Side-chain edits in a minibinder against YbaB

The target was the DNA-binding protein YbaB from Actinopolymorpha.

Target sequence: MSTDEYEKLLKAASSQLEAVQAATAKLGSIEGAGETADGRVRVRVISGAVRALEIDPRAMRMASEDLAAAVLEAIQLATDDANRKMAEIFEMVAPGAGASITGLGDPTKASESPDSIQASIDGIIESLQRGFREGL

Starting binder sequence: MSESERFKERYDRLIRRLRRAADESRSEDAKRFIEAIVALLKFLFHAFENGYLSPDVMDRILDKFERL

Predicted structure:
């Protein structure tokens, strides 16, 4: 391996470390928010779980089937928001991996492959491993 | 022992192995690469703990780290 190639691997490892550390710090703060019924139904999702559901008293005037639909939609919006935020975090670590996260938990996107996350991560691991072996 | 506990044991063992390798290395460059490897493993395991990686994906990731 040339000196220039090795120096690129070392610089990439340093940049990867900084990116991963920043991404790790953001993981604990991911929260998705969704609202429907003109803000009268609000949902928060944390770590894939609905953590809050707020229904404005004026929403209780809705027909029960309309209120239920509004709640389900708000949950989906909050989930999509959380997944988008997680995709941004994964993109910091592995460019291109964020697209695979965007469909996470969506049955209509179940065919999107977790293998693309795997492939991106494998590439990073192999690059770091090669640099480690060359620097011995 | 649950599947999650088994993943935690593999993760903990990997972290100890990698940190020992860094401590035993006399190469600062090698320490830098190991530090990046450890940071990546930590990020991925935390993502798994928060439900953003499936057990199948986490299993394959841990297999890759175990073969370093």
């Amino acid at each position: 391996m040339s000196t220039d190639e090795y120096e690129k691997l070392l610089k990439a490892a340093s940049s990867q470390l900084e990116a991963v550390q920043a991404a790790t710090a953001k993981l604990g703060s991911i929260e998705g928010a969704g609202e429907t019924a003109d803000g009268r139904v609000r949902v928060r999702v944390i770590s894939g779980a609905v953590r809050a559901l707020e229904i404005d008293p004026r929403a209780m005037r809705m027909a029960s089937e309309d209120l239920a639909a509004a709640v389900l939609e708000a949950i989906q919006l909050a989930t999509d928001d959380a997944n988008r935020k997680m995709a941004e975090i994964f993109e910091m670590v592995a460019p291109g991996a964020g697209a695979s996260i965007t469909g996470l938990g969506d049955p209509t996107k179940a065919s999107e492959s977790p293998d693309s996350i795997q492939a991106s991560i494998d590439g990073i691991i192999e690059s770091l491993q090669r640099g480690f072996r060359e620097g011995l | 022992m649950s599947e999650s506990e088994r993943f935690k044991e593999r993760y903990d063992r990997l972290i100890r192995r990698l940190r020992r390798a860094a401590d035993e290395s006399r190469s600062e460059d090698a320490k830098r690469f190991i530090e990046a490897i450890v940071a990546l493993l930590k990020f991925l395991f935390h993502a798994f703990e928060n439900g953003y990686l499936s057990p199948d994906v986490m299993d394959r990731i841990l297999d890759k780290f175990e073969r370093l």

No binding measurements enter this account; every structure and every effect was predicted.

The first candidate, R32L/K64N, was predicted to bind the target more tightly than the starting design, the initial reference. On the binder's second helix, L32 kept the packing against target L10 and replaced arginine's hydrogen bond to target S14 with simple contact. On the third helix, N64 gave up a salt bridge to target E126 but hydrogen-bonded to D122 and still lay against I125. Shorter, less flexible side chains may have suited both sites, although their contributions could not be separated. This candidate became the reference.

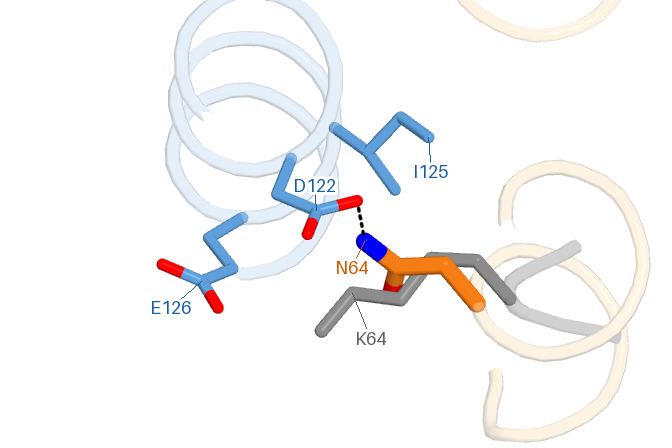
K64N beside target D122, I125 and E126, with the old side chain in gray, the new one in orange and target residues in blue. These views use one predicted model apiece and draw its polar contacts as dashes; the text goes by what most predictions agree on, which may be fewer bonds.

With A30Y/F33Q in place, modelled binding was far weaker than for the reference. Binder F33, on the second helix, had gathered target Y6, L9, L10, A13, L128, G131 and F132 around one ring. Glutamine reached only G131 and the backbone of F132, leaving most of this nonpolar pocket unattended. Y30 added target L136 to its contact with F132, but binder S27 lost its hydrogen bond to the backbone of target G135.

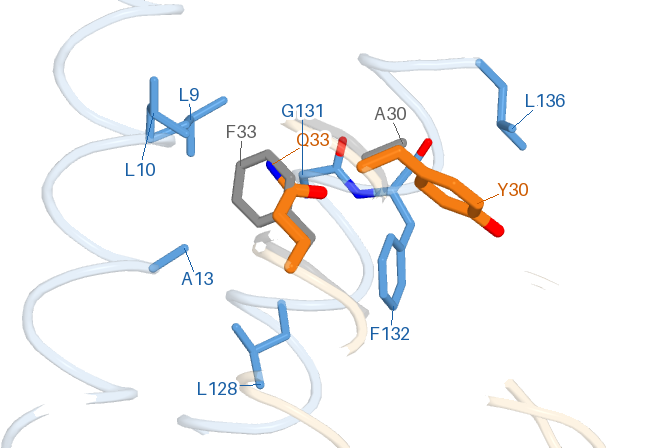
F33Q and A30Y with target residues including L9, L10, L128, F132 and L136.

F33K/R60T came next and tended to worsen predicted binding greatly. The binder could not be placed reliably, so the new contacts were unknown. Lysine brought a charge to a position surrounded by nonpolar target residues, while threonine replaced a third-helix arginine that had formed a salt bridge with target D115. Either could have contributed.

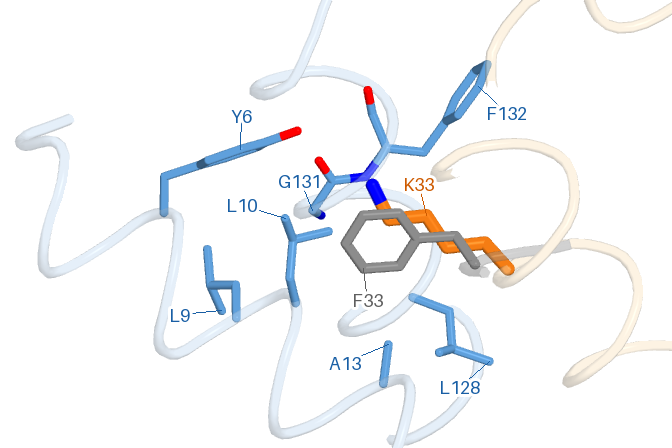
The site of F33K, with target residues including Y6, L10, L128 and F132.

Once F33I/I37R was made, the computed interaction was severely undermined. I33 touched target L10, G131 and F132 but no longer Y6, L9, A13 or L128. A helical turn away, R37 retained isoleucine's contact with target L128 and extended to Q129 and F132. The shrunken footprint at position 33 suggested that a branched aliphatic side chain could not stand in for a broad ring.

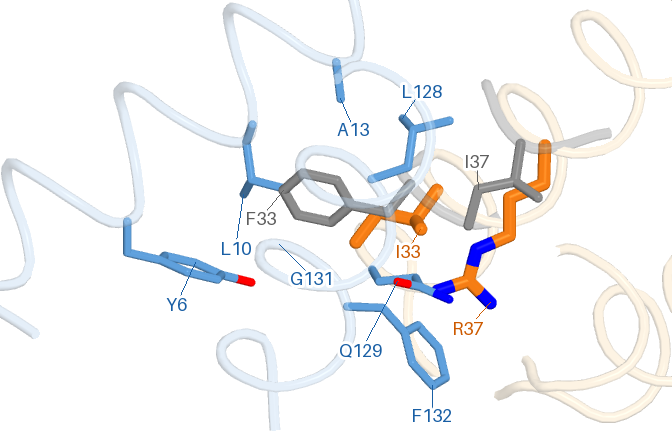
F33I and I37R near target residues including L10, L128, Q129 and F132.

The predicted affinity of D29T/A30G sank below that of the reference. At the start of the second helix, T29 preserved the hydrogen bond to target Y6 and the contact with L10, but no longer packed against Y6. G30 only grazed target F132, on which alanine's methyl group had rested. Thinner packing, perhaps compounded by glycine's poor helix propensity, could account for the decline.

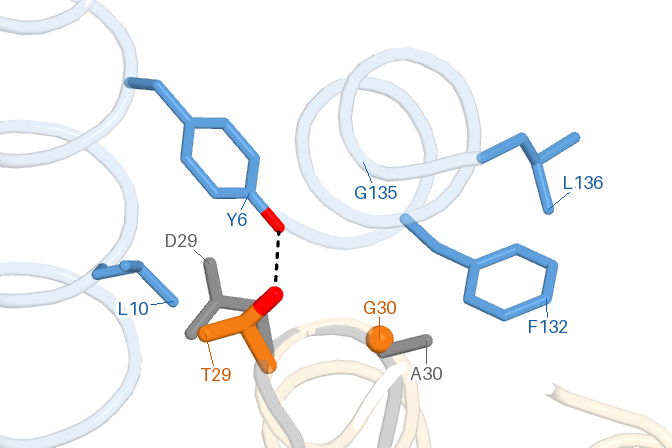
D29T and A30G with target Y6, L10, F132, G135 and L136.

As for E35D/I37R, this candidate was expected to bind much like the reference, which was retained. The shorter D35 all but withdrew from target L17, and binder R60 lost its salt bridge to target D115. R37 lay along target L128 and hydrogen-bonded to Q129, a combination suited to its long aliphatic stem and polar tip. Its tolerance here pointed to F33I as the likelier cause of the earlier F33I/I37R loss.

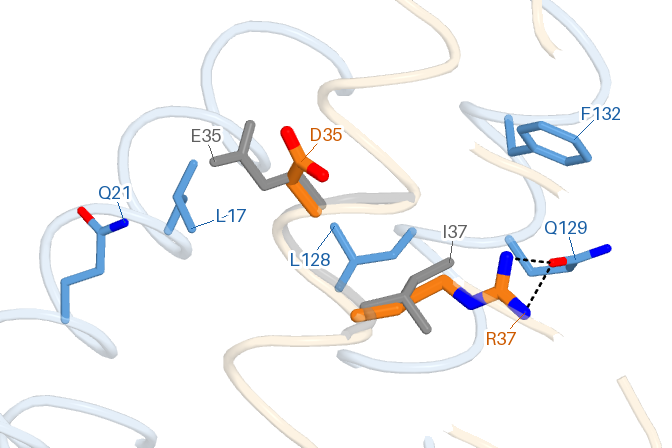
I37R and E35D with target L17, Q21, L128, Q129 and F132.

With D29W/I61S in place, predicted binding fell far below the reference, and no dependable arrangement of the complex emerged. Tryptophan may have been too large for the place aspartate held against target Y6 and L10. Binder I61, on the third helix, had only brushed target Q118 and I121, though serine might have weakened the binder's own packing. Neither explanation could be checked against new contacts.

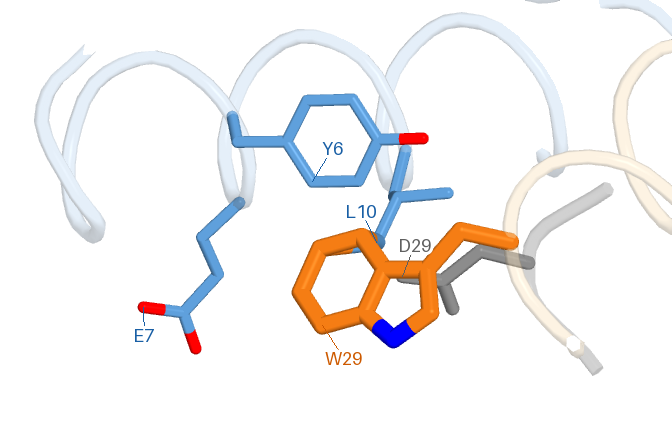
The site of D29W, with target Y6, E7 and L10.

F33Q/N64K worsened modelled binding by a wide margin. Q33 hydrogen-bonded to the backbone of target G131 and F132 but again abandoned the rest of the pocket. The restored K64 touched target D122 without asparagine's hydrogen bond or its contact with I125. A large loss had now accompanied glutamine with different partner edits, suggesting that polar bonds were poor compensation for the buried ring.

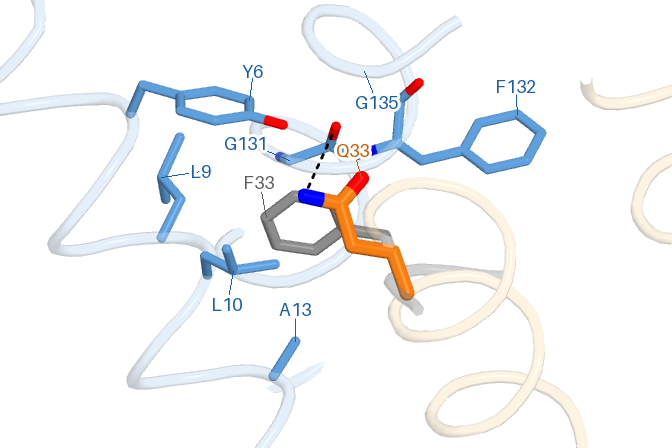
F33Q with target residues including Y6, L10, G131 and F132.

After N50T/L68Y was made, the predicted interaction remained about as it was in the reference, and the edits were set aside. T50, at the end of the second helix, lost the hydrogen bond to target S47. At the binder's C-terminus, Y68 kept leucine's contact with target Q129 but not with I125. Both positions appeared to contribute little.

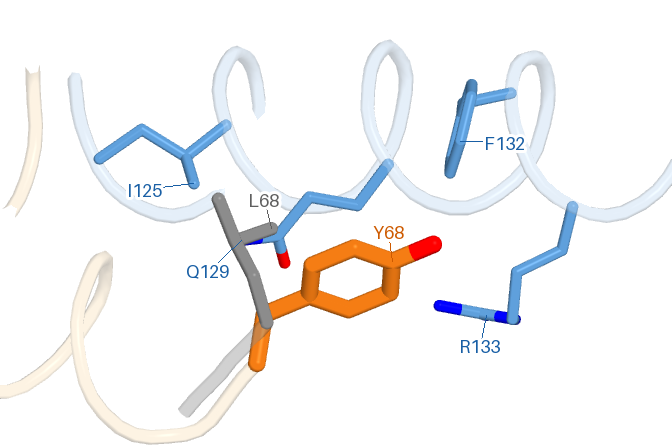
L68Y beside target I125, Q129, F132 and R133.

The computed affinity of F33W/E35D dropped below the reference. W33 retained all of phenylalanine's partners and added hydrogen bonds to target Y6 and the backbone of G131, while D35 again drew back from target L17. However, binder A30 lost target F132, and binder S27 lost target G135. Since E35D had been tolerated earlier, the larger ring may have displaced its neighbours. Even so, the decline was milder than with any nonaromatic replacement.

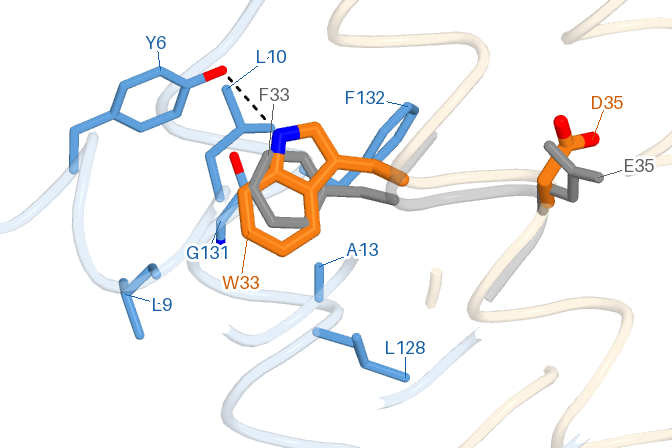
F33W and E35D, with target residues including Y6, L10, L128, G131 and F132.

The F43W/R60Y candidate was predicted to bind far more loosely than the reference and gave no trustworthy binding geometry. Binder F43, on the second helix, had occupied another nonpolar pocket, formed by target A23, L27, I89, F90 and V93. Tryptophan may have overfilled it, but tyrosine also removed the charge that had paired with target D115, so the cause remained uncertain.

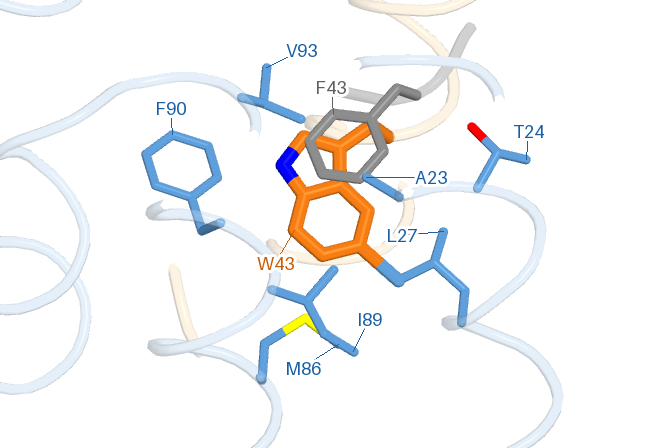
The site of F43W, with target residues including A23, L27, I89, F90 and V93.

With A47F/L68V in place, modelled binding was stronger than for the reference. Late in the second helix, A47 had reached only target F90, whereas F47 also engaged L27 and M86. V68 made no persistent target contact. Elsewhere, binder Y52 gained a hydrogen bond to target N83 and binder I61 settled against target I121, while binder F33 and L40 lost target L128 and I124, respectively. Filling nonpolar space with the new ring was the most plausible source of the gain, although A47F was never tried alone. Both edits were carried forward into the new reference.

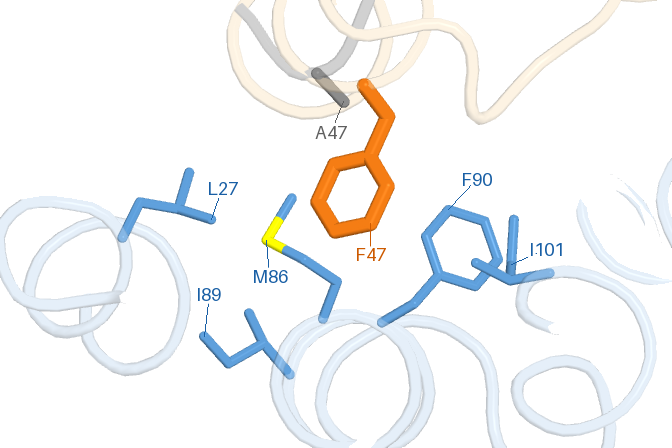
A47F among target L27, M86, I89, F90 and I101.

D29L/E35A sharply worsened predicted binding and left the binder's position unresolved. Leucine could not reproduce aspartate's hydrogen bond to target Y6, and alanine lacked the reach with which glutamate had met target L17. Because that reach had seemed dispensable in E35D/I37R, suspicion fell more on position 29, though removing both acidic groups might also have mattered.

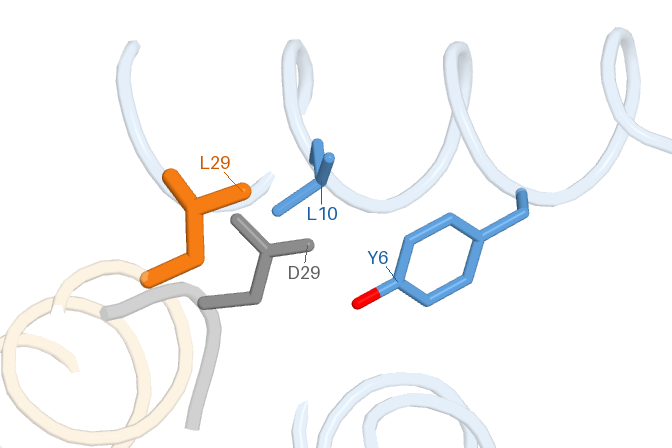
D29L near target Y6 and L10, with the variant laid onto the earlier design's pose.

Once A36F/R60Q was made, the modelled interaction was greatly weakened, and no credible complex was obtained. Binder A36 had sat against target L128 in the middle of the second helix, where a phenyl ring might have forced the chains apart. Glutamine, meanwhile, removed the charge of binder R60, whose salt bridge in this reference was to target D122.

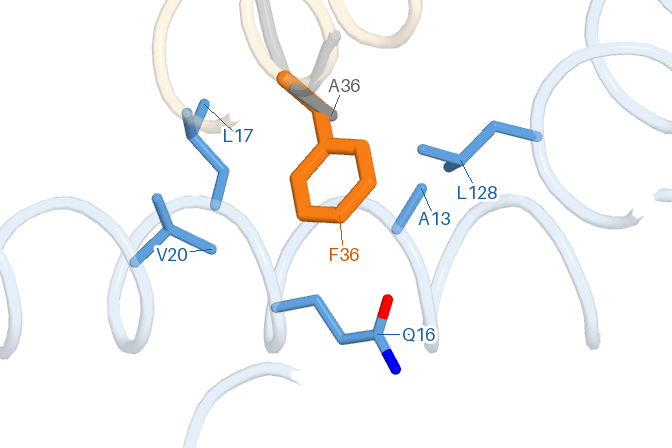
The site of A36F, with target A13, Q16, L17, V20 and L128.

The expected affinity of D29Q/L44Y sank far below the reference. Q29 kept aspartate's interactions with target Y6 and L10, and Y44, on the second helix, touched target F90 and I121 as leucine had. Only the hydrogen bond from binder S27 to target G135 disappeared. The contacts therefore did not explain so large a loss, although tyrosine's bulk and hydroxyl may have been awkward in nonpolar surroundings.

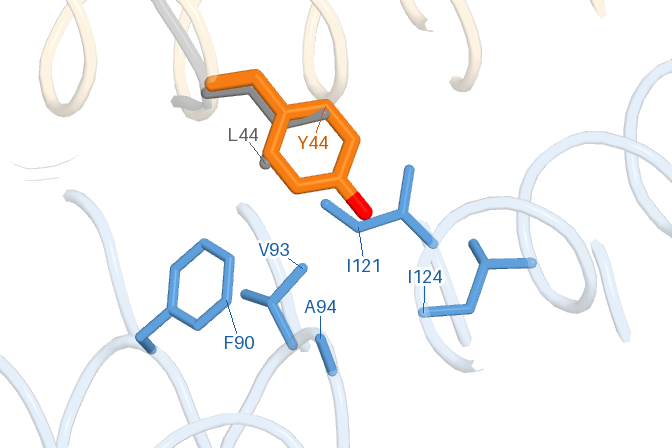
L44Y among target F90, V93, A94, I121 and I124.

In the case of V57I/R67T, predicted binding matched the reference, which stayed in place. On the third helix, V57 had skimmed target P114, Q118 and I121, and the longer isoleucine reached I117. Neither arginine nor threonine at position 67 engaged the target consistently. A little extra packing at the periphery apparently counted for little.

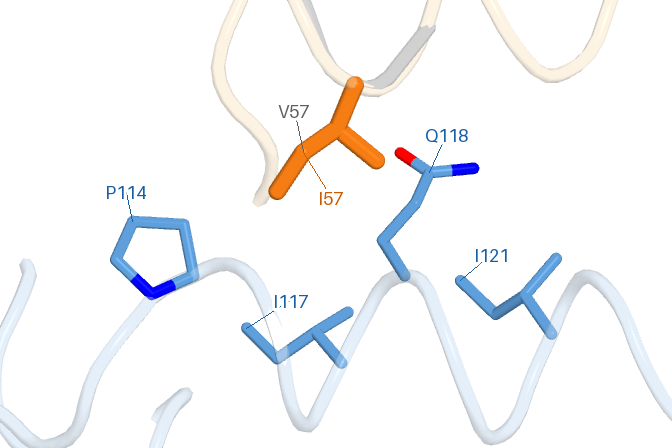
V57I near target P114, I117, Q118 and I121.

With S54R/R60Q in place, computed binding was about the same, and the reference was kept. R54, in the loop before the third helix, lay against target P114, whereas serine had only grazed L104. Q60 still touched target Q118 but lost the salt bridge to D122. Unless R54 compensated, that bridge was dispensable, making A36F the likelier source of the A36F/R60Q loss.

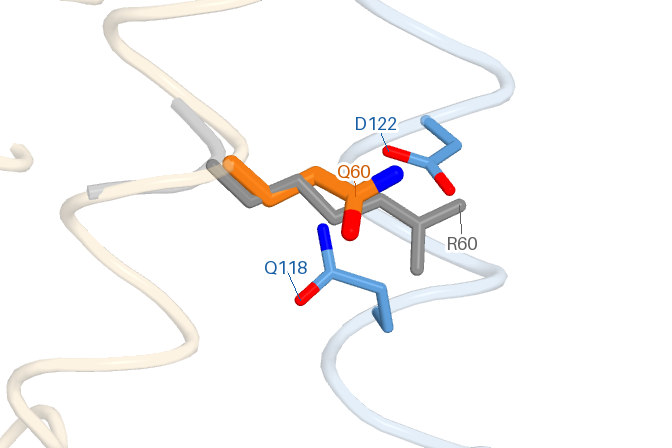
R60Q beside target Q118 and D122.

A36T/H46I tended to leave predicted binding unchanged and was not adopted. T36 kept the contact with target L128, added Q16 and L17, and hydrogen-bonded to the backbone of A13. On the same helix, I46 rested on target L27 as histidine had. Position 36 thus seemed to have room for a modest enlargement, though with no evident benefit.

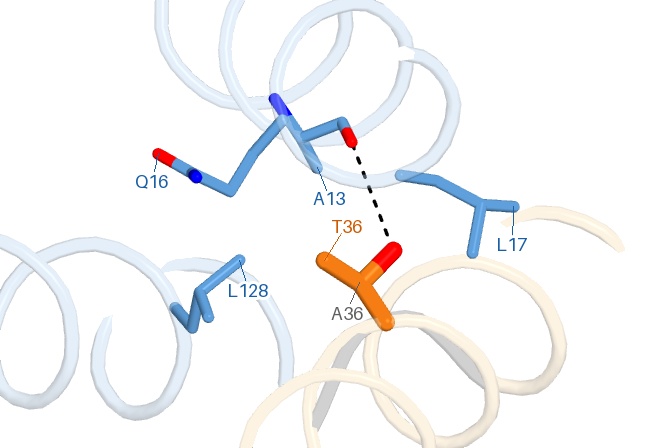
A36T with target A13, Q16, L17 and L128.

The best design overall carried R32L/K64N/A47F/L68V. It was predicted to bind far better than the starting design, and its interface was modelled with confidence.

Final binder sequence: MSESERFKERYDRLIRRLRRAADESRSEDAKLFIEAIVALLKFLFHFFENGYLSPDVMDRILDNFERV

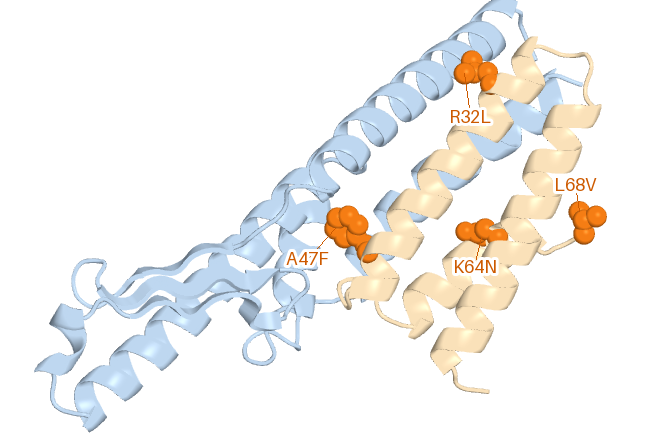
The final complex, with the target in pale blue, the binder in pale orange and side chains differing from the start as orange spheres.

Taken together, the predictions favored a binder whose second helix presented phenylalanines to the target's nonpolar surfaces: F33 against target Y6, L9, L10, A13 and F132, F43 against V20, A23, L27, I89, F90 and V93, and F47 against L27, M86 and F90. Around these rings, they favored a small residue at binder position 36, alanine at 30, leucine at 32 and 44, aspartate at 29 to hydrogen-bond with target Y6, and asparagine at 64 to do so with target D122. Binder positions 35, 37, 46, 50, 54, 57, 60, 67 and 68 each accepted some change.

The predictions argued against replacing binder F33, especially with a nonaromatic residue, and every candidate that altered D29 also fared worse. Larger aromatic side chains at positions 36, 43 and 44 accompanied large losses. As all edits came in pairs, these preferences remained inferences, but they pointed toward filling available nonpolar space without crowding sites that were already occupied.